# Fitting a Nanobody to a GGDEF Domain

How does one small protein satisfy a surface that is both charged and greasy? Our target, a diguanylate cyclase (GGDEF) domain-containing protein from Pseudomonadota, mixes acidic, basic and nonpolar side chains within one site. Covering nonpolar groups usually pays, but taking water away from a charge costs energy unless a partner replaces it.

Target sequence: MAGHDPLTGLPNRTLLRERLEKKLALGNGNKRSALLCLDLDHFRHANDTLGHAVGDLLLKPVTDRLKTCLGESDSIARLGGDEFIVIQEEVQTKERAAALAQRLVNAIGETFVVEGQPVQIGVSIGIAIAPDDGETADAVLKNADTALYKAKTDGRGTYCFFEPAMDAGIPKLTG

Starting nanobody: DVQLVESGGGLVQPGGSLRLSCAASESISYYGFMAWYRQGPGEQRELVAVINSAGSTNYADSVKGRFTISRDNAKNMVYLLMSNLRPEDTAVYYCNRYDRGPWGQGTQVTVSS

Folding the sequences together gives this model.
Amino acid sequence: MAGHDPLTGLPNRTLLRERLEKKLALGNGNKRSALLCLDLDHFRHANDTLGHAVGDLLLKPVTDRLKTCLGESDSIARLGGDEFIVIQEEVQTKERAAALAQRLVNAIGETFVVEGQPVQIGVSIGIAIAPDDGETADAVLKNADTALYKAKTDGRGTYCFFEPAMDAGIPKLTG
Amino acid sequence: DVQLVESGGGLVQPGGSLRLSCAASESISYYGFMAWYRQGPGEQRELVAVINSAGSTNYADSVKGRFTISRDNAKNMVYLLMSNLRPEDTAVYYCNRYDRGPWGQGTQVTVSS
Repeated sequence: MAGHDPLTGLPNRTLLRERLEKKLALGNGNKRSALLCLDLDHFRHANDTLGHAVGDLLLKPVTDRLKTCLGESDSIARLGGDEFIVIQEEVQTKERAAALAQRLVNAIGETFVVEGQPVQIGVSIGIAIAPDDGETADAVLKNADTALYKAKTDGRGTYCFFEPAMDAGIPKLTG
Repeated sequence: DVQLVESGGGLVQPGGSLRLSCAASESISYYGFMAWYRQGPGEQRELVAVINSAGSTNYADSVKGRFTISRDNAKNMVYLLMSNLRPEDTAVYYCNRYDRGPWGQGTQVTVSS
């Protein structure tokens, strides 16, 4: 099916971007959405350690578990590899987005069983609020991606909201 | 899955220059950061340069003033211009989304007199 990830059946990046752009163009300035950028922690390590291509087998259970955290109006897409996007609709406060992010972190942190083997992974999450943190799909996606980097550098297995200072900043390199 | 293909490496004499290229299989305009890393023989991969979506850059002290990272979002390309190369710059060079997602095969840079 065009617009869908063949491994999980979820919308792909193209379909997600199209849907997000359409929502932003409708001009619902009194209603806000949270865009959650998810990146699985230790996914490649789990693949390598088990001696099989367990990653593909893990993606379906991960997808199912992520979906258990979502409400009926929320949507989810897979961008490829270990990356997912969740859009939470009707976010009245940042605390509602934080609560969803925490549920996702907790859910993915629980052990998976793949072919009889326990698999331990995590998820890091960057959050941007539309339209506050961007009025186009590209801007909101980019800003959530920037926040995701912060979640990973803060130790992984957590979430971070985008803040405008992040976009102006650049990591310092010491060597 | 996104694929990153590095190219432009080679054998060069000390003091020479090379321009590395990184081609992405999908749009990089959505990425907040892009980076170059390098890995010398028996060493851990190290971050060399980073560029954000606004074009601001930062560099490891060992390469500051000699290397320049740039990105062309329209062409889905990231570049590393290396000048005044030293034997210590010998490594396999990789581009990445700042330690996220899969790594490419890299491109070998060898600086030898």

Every structure and outcome here comes from computation, and none from an experiment. Residues are numbered sequentially along each chain, without an antibody numbering scheme. All mutations are in the binder, in or beside its recognition loops (CDRs), and each mutant is built from and compared with the best design so far.

## Mutant 1

Which better describes the Phe33 to Tyr mutant: a stronger binder than the starting design, or a weaker one?

Prediction: A stronger binder. In CDR1, phenylalanine lies against the target's Thr146, Tyr149, Ile170 and Pro171, and tyrosine keeps the last three. Its hydroxyl finds no evident partner and the binder's Asp1 loses a salt bridge, so the contacts leave the gain unexplained. Tyr33 is carried forward.

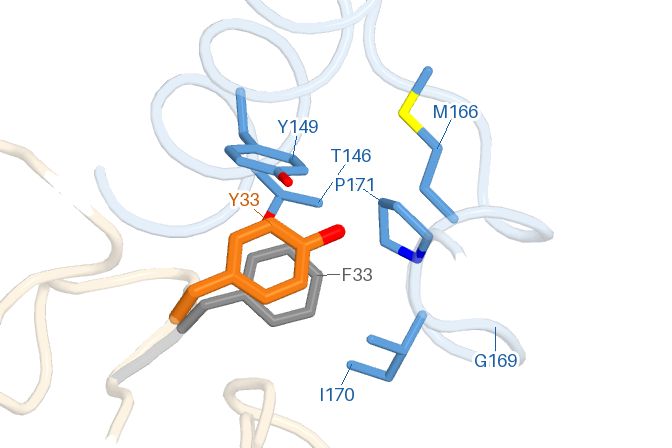
Phe33 to Tyr, with the old side chain gray, the new one orange, and target residues including Tyr149, Ile170 and Pro171 blue. Only one of the repeated predictions is pictured each time, with dashes for its possible hydrogen bonds; some don't hold up in repeat predictions, and the text doesn't count them.

## Mutant 2

With Tyr30 to Ala, Tyr31 to Asp and Asn52 to Ala, is binding tightened or loosened?

Prediction: Greatly loosened. Tyr30 had covered the target's Arg13, Arg17, Asp138 and Leu141, while Tyr31 made only glancing contact. In CDR2, Asn52 had hydrogen-bonded to the backbone of target Asp167. The mutant cannot be placed reliably, and although lost packing is a plausible cause, no single mutation can be blamed.

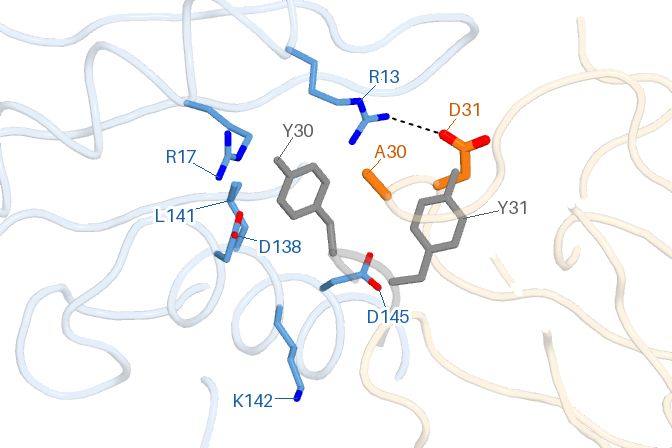
Tyr30 to Ala and Tyr31 to Asp, near target Arg13, Arg17, Asp138 and Leu141.

## Mutant 3

What's the binding verdict on Tyr30 to Trp, Gly32 to Ala and Arg100 to Lys?

Prediction: Favorable, with stronger binding. Trp30 gives up tyrosine's hydrogen bonds, but its larger ring reaches the target's Leu79 and Lys142. Ala32 keeps a backbone hydrogen bond to target Asp145 and adds packing there and at Thr146. In CDR3, Lys100 retains salt bridges to target Asp39 and Glu83 but loses the one to Asp145. Fuller packing may explain the gain, though the credit cannot be divided. All three are kept.

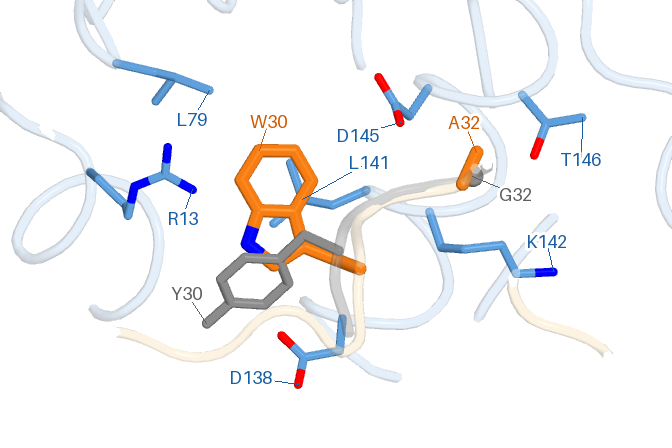
Tyr30 to Trp and Gly32 to Ala, near target Leu79, Lys142, Asp145 and Thr146.

## Mutant 4

Does Tyr31 to Lys make a stronger binder or a weaker one?

Prediction: A much weaker one. In the best design so far, this CDR1 tyrosine rests against the target's Arg13 and hydrogen-bonds to it. Lysine removes the ring and may bring two positive charges together, but that remains an inference because no dependable complex emerges.

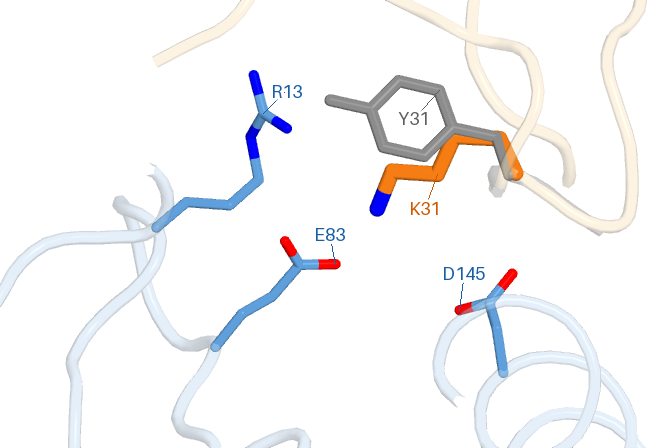
Tyr31 to Lys, with target Arg13, Glu83 and Asp145.

## Mutant 5

Do Tyr33 to Leu, Tyr98 to Arg and Asp99 to Ala tighten binding or loosen it?

Prediction: They loosen it sharply. Both tyrosines had pressed against the target's Tyr149 and Pro171, and Asp99 in CDR3 had paired with target Arg156. The mutant's binding arrangement is uncertain. Removing two rings and a salt bridge together probably strips too much from one patch.

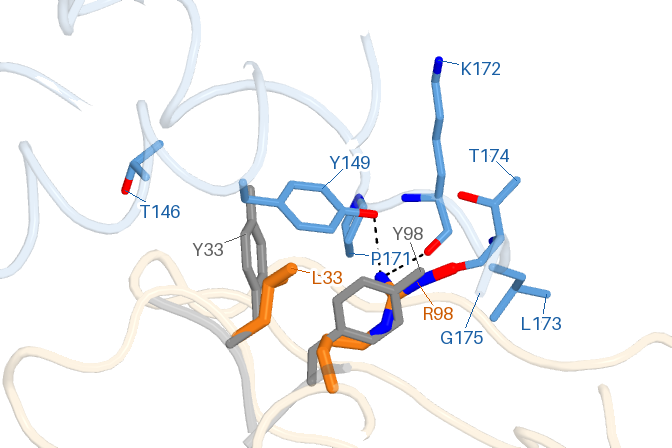
Tyr98 to Arg and Tyr33 to Leu, around target Tyr149 and Pro171.

## Mutant 6

What's the verdict on Tyr98 to Glu with Gly101 to Ser?

Prediction: Unfavorable, with far weaker binding. Of these CDR3 residues, Tyr98 had leaned on the target's Tyr149 and Pro171, whereas Gly101 only grazed target Arg44. A carboxylate seems a poor substitute for that ring, but losing glycine's flexibility could also matter, and there is no trustworthy structure to consult.

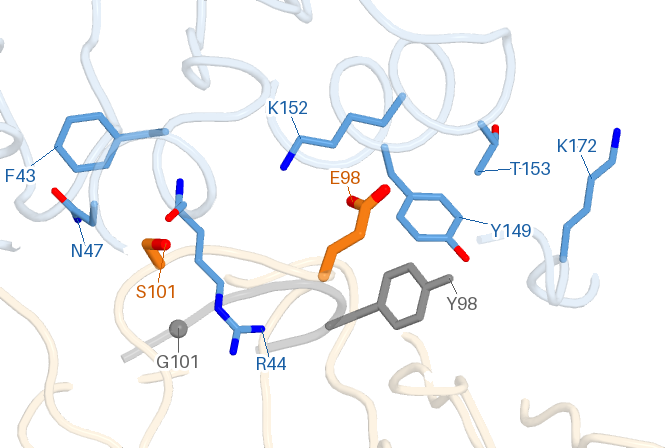
Tyr98 to Glu and Gly101 to Ser, near target Arg44, Tyr149 and Lys172.

## Mutant 7

Is the Asp99 to Val mutant a stronger binder than the best design so far, or a weaker one?

Prediction: A weaker one. Valine trades a salt bridge with the target's Arg156 for nonpolar contact with its Tyr149. Elsewhere, the binder's Asn52 loses a hydrogen bond. The new packing apparently fails to repay the polar interactions lost.

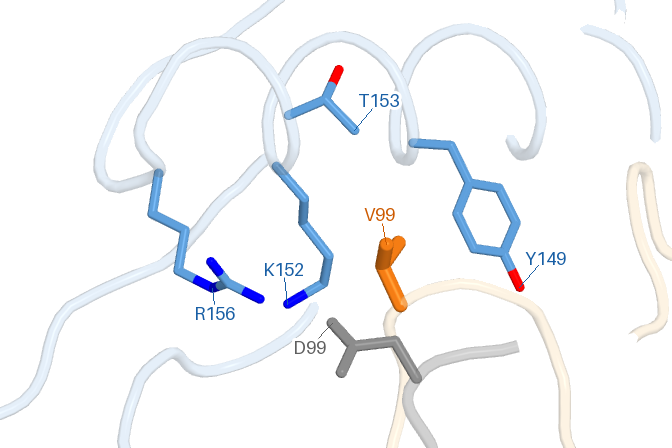
Asp99 to Val, beside target Tyr149 and Arg156.

## Mutant 8

With Ser56 to Trp and Gly101 to Gln, is binding tightened or loosened?

Prediction: Loosened, by the look of it. In CDR2, Ser56 hardly reaches the target's Ile170, while tryptophan spreads across Ala168, Gly169 and Ile170. Gln101 stays peripheral. The binder's Asn58 and Tyr98 gain contacts, but its Tyr33 and Val50 lose hold of target Ile170. The bulky ring may displace its neighbors, although Gln101 cannot be excused.

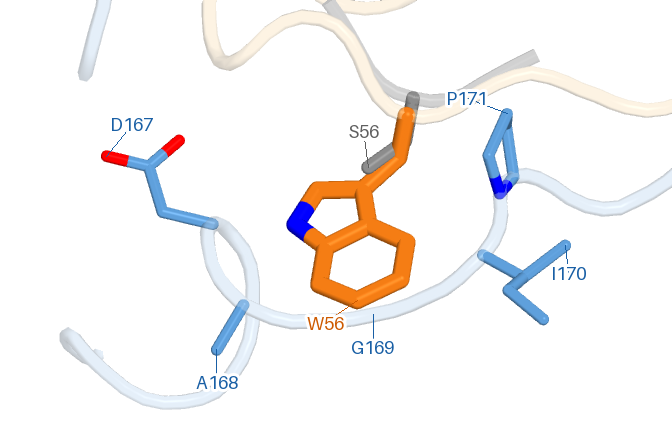
Ser56 to Trp, along target Ala168, Gly169 and Ile170.

## Mutant 9

How does binding fare with Ser29 to Gly, Trp30 to Tyr and Arg97 to Gln?

Prediction: Very unfavorably. Ser29 had hydrogen-bonded to the target's Asp138, Trp30 had supplied broad packing, and Arg97 in CDR3 had formed salt bridges with target Glu83 and Asp145. No convincing complex results. Earlier designs tolerate Tyr30, which makes the lost charge a reasonable but unproven suspect.

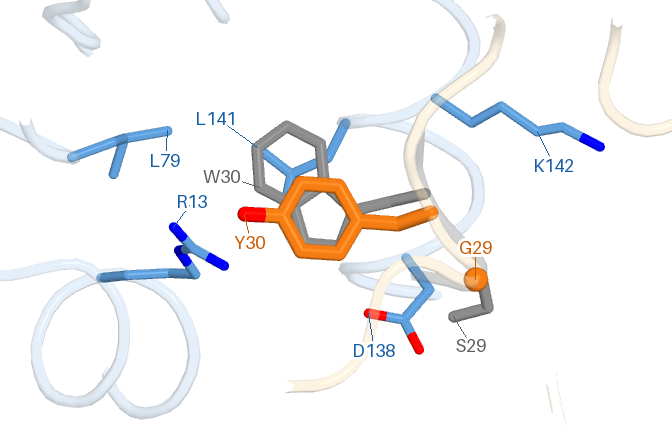
Trp30 to Tyr and Ser29 to Gly, near target Leu79, Asp138 and Leu141.

## Mutant 10

Do Trp30 to Asn, Tyr33 to Phe and Thr57 to Ile give a stronger binder or a weaker one?

Prediction: A weaker one. Asn30 hydrogen-bonds to the target's Arg13 and Asp138 but no longer reaches its Leu79 or Lys142. Phe33 keeps the same packing partners, and position 57 in CDR2 remains marginal. Both shrinking residue 30 and undoing the first mutation may contribute.

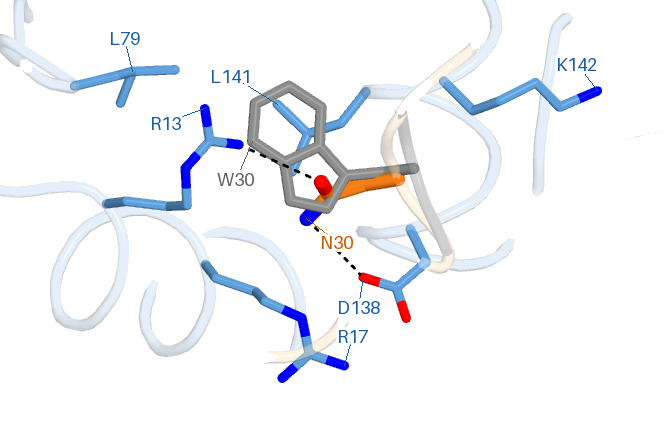
Trp30 to Asn, among target Arg13, Leu79, Asp138 and Lys142.

## Mutant 11

With Ile28 to Leu, Ser29 to Ala and Ser56 to Ile, is binding tightened or loosened?

Prediction: Seemingly neither. Ala29 replaces a hydrogen bond to the target's Asp138 with packing, and Ile56 settles against target Ala168 and Ile170. Residue 28 in CDR1 makes no consistent target contact in either form. The best design so far is still mutant 3.

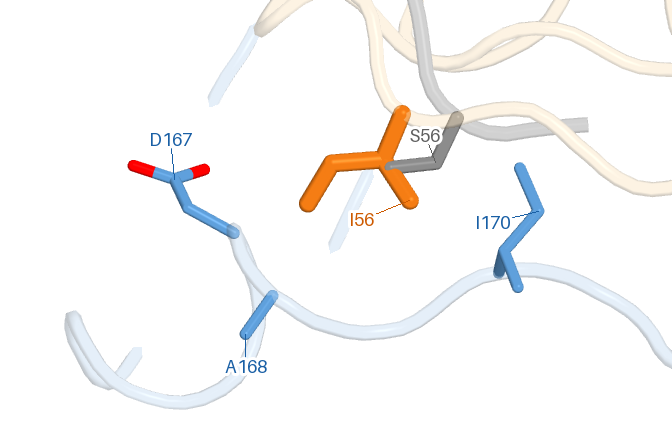
Ser56 to Ile, with target Asp167, Ala168 and Ile170.

## Mutant 12

What's the binding verdict on Lys100 to Tyr?

Prediction: Unfavorable, with weaker binding. Tyrosine lies against the target's Lys152 and removes a close approach between like charges, but it forfeits the salt bridges to target Asp39 and Glu83. Pairing with those acids appears to matter more than avoiding the repulsion.

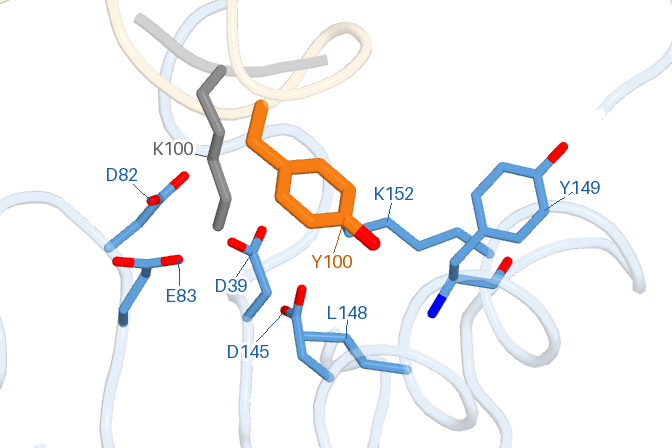
Lys100 to Tyr, near target Asp39, Glu83 and Lys152.

## Mutant 13

Which better describes Ser29 to Ala with Ser56 to Ile: a stronger binder or a weaker one?

Prediction: A far stronger binder. Ala29 again exchanges a hydrogen bond for packing against target Asp138, and Ile56 covers target Ala168 and Ile170, apparently without tryptophan's crowding. The binder's Ala32 also reaches target Tyr149. Both mutations are kept, their separate shares unknown.

Mutant 11 differs only by Leu28, so that mutation appears to cancel the benefit. Target contacts do not show why, but it may alter the shape of CDR1.

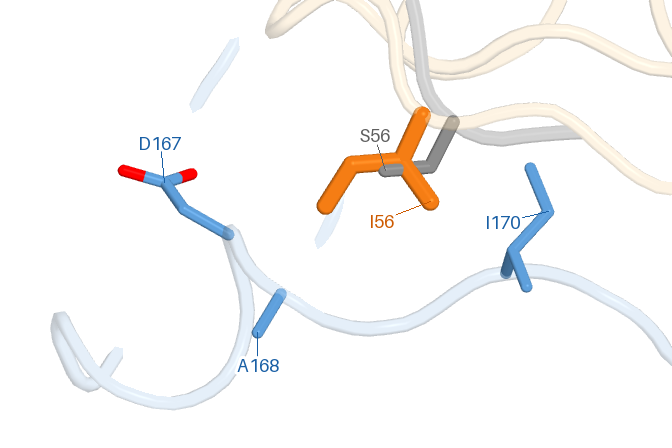
Ser56 to Ile, beside target Asp167, Ala168 and Ile170.

## Mutant 14

Does Tyr31 to Phe tighten binding or loosen it?

Prediction: It loosens it. In the best design so far, Tyr31 only brushes the target's Arg13 and Asp145, and phenylalanine does the same. The hydroxyl seems to matter, for a reason these contacts do not reveal.

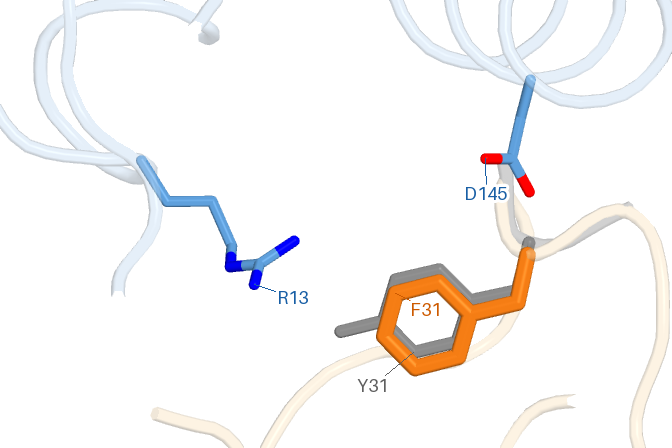
Tyr31 to Phe, with target Arg13 and Asp145.

## Mutant 15

What's the verdict on Tyr33 to Met?

Prediction: Unfavorable, with much weaker binding. Methionine meets the same target residues, Tyr149, Ile170 and Pro171, while the binder's Trp30 loses contact with target Asp145. So small a change hardly explains the drop. Perhaps a flat, rigid ring supports this patch better than a flexible chain.

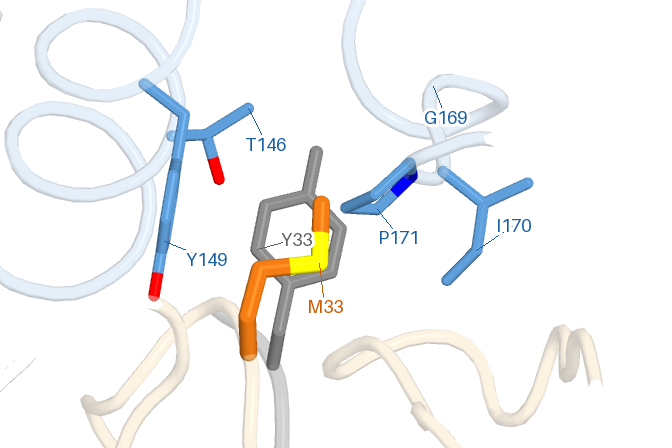
Tyr33 to Met, near target Tyr149, Ile170 and Pro171.

## What does this target want?

The best design overall is mutant 13, predicted to bind far better than the start, with a confidently modelled interface. It carries Ser29 to Ala, Tyr30 to Trp, Gly32 to Ala, Phe33 to Tyr, Ser56 to Ile and Arg100 to Lys.

Final sequence: DVQLVESGGGLVQPGGSLRLSCAASESIAWYAYMAWYRQGPGEQRELVAVINSAGITNYADSVKGRFTISRDNAKNMVYLLMSNLRPEDTAVYYCNRYDKGPWGQGTQVTVSS

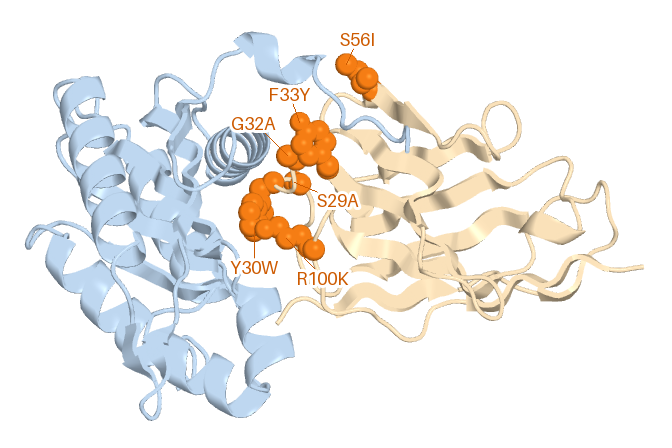
The final complex, with the target pale blue, the binder pale orange and the changed side chains as orange spheres.

The predictions favor a binder with aromatic anchors: Trp30 against the target's Leu79 and Leu141, and Tyr33 and Tyr98 against its Tyr149 and Pro171. Around these they favor compact nonpolar residues, with alanine at binder positions 29 and 32 and isoleucine at 56, though each arrives alongside other mutations. The binder's Asn52 and Asn58 hydrogen-bond to the backbone around target Ile170.

In CDR3, the predictions favor complementary charges: Arg97 for target Glu83 and Asp145, Asp99 for target Arg156, and Lys100 for target Asp39 and Glu83. They disfavor trading those salt bridges for packing, replacing Tyr31 or Tyr33, and probably putting a charge at 98 or great bulk at 56. They also favor leaving the binder's Ile28 alone, even though it makes no steady contact with the target.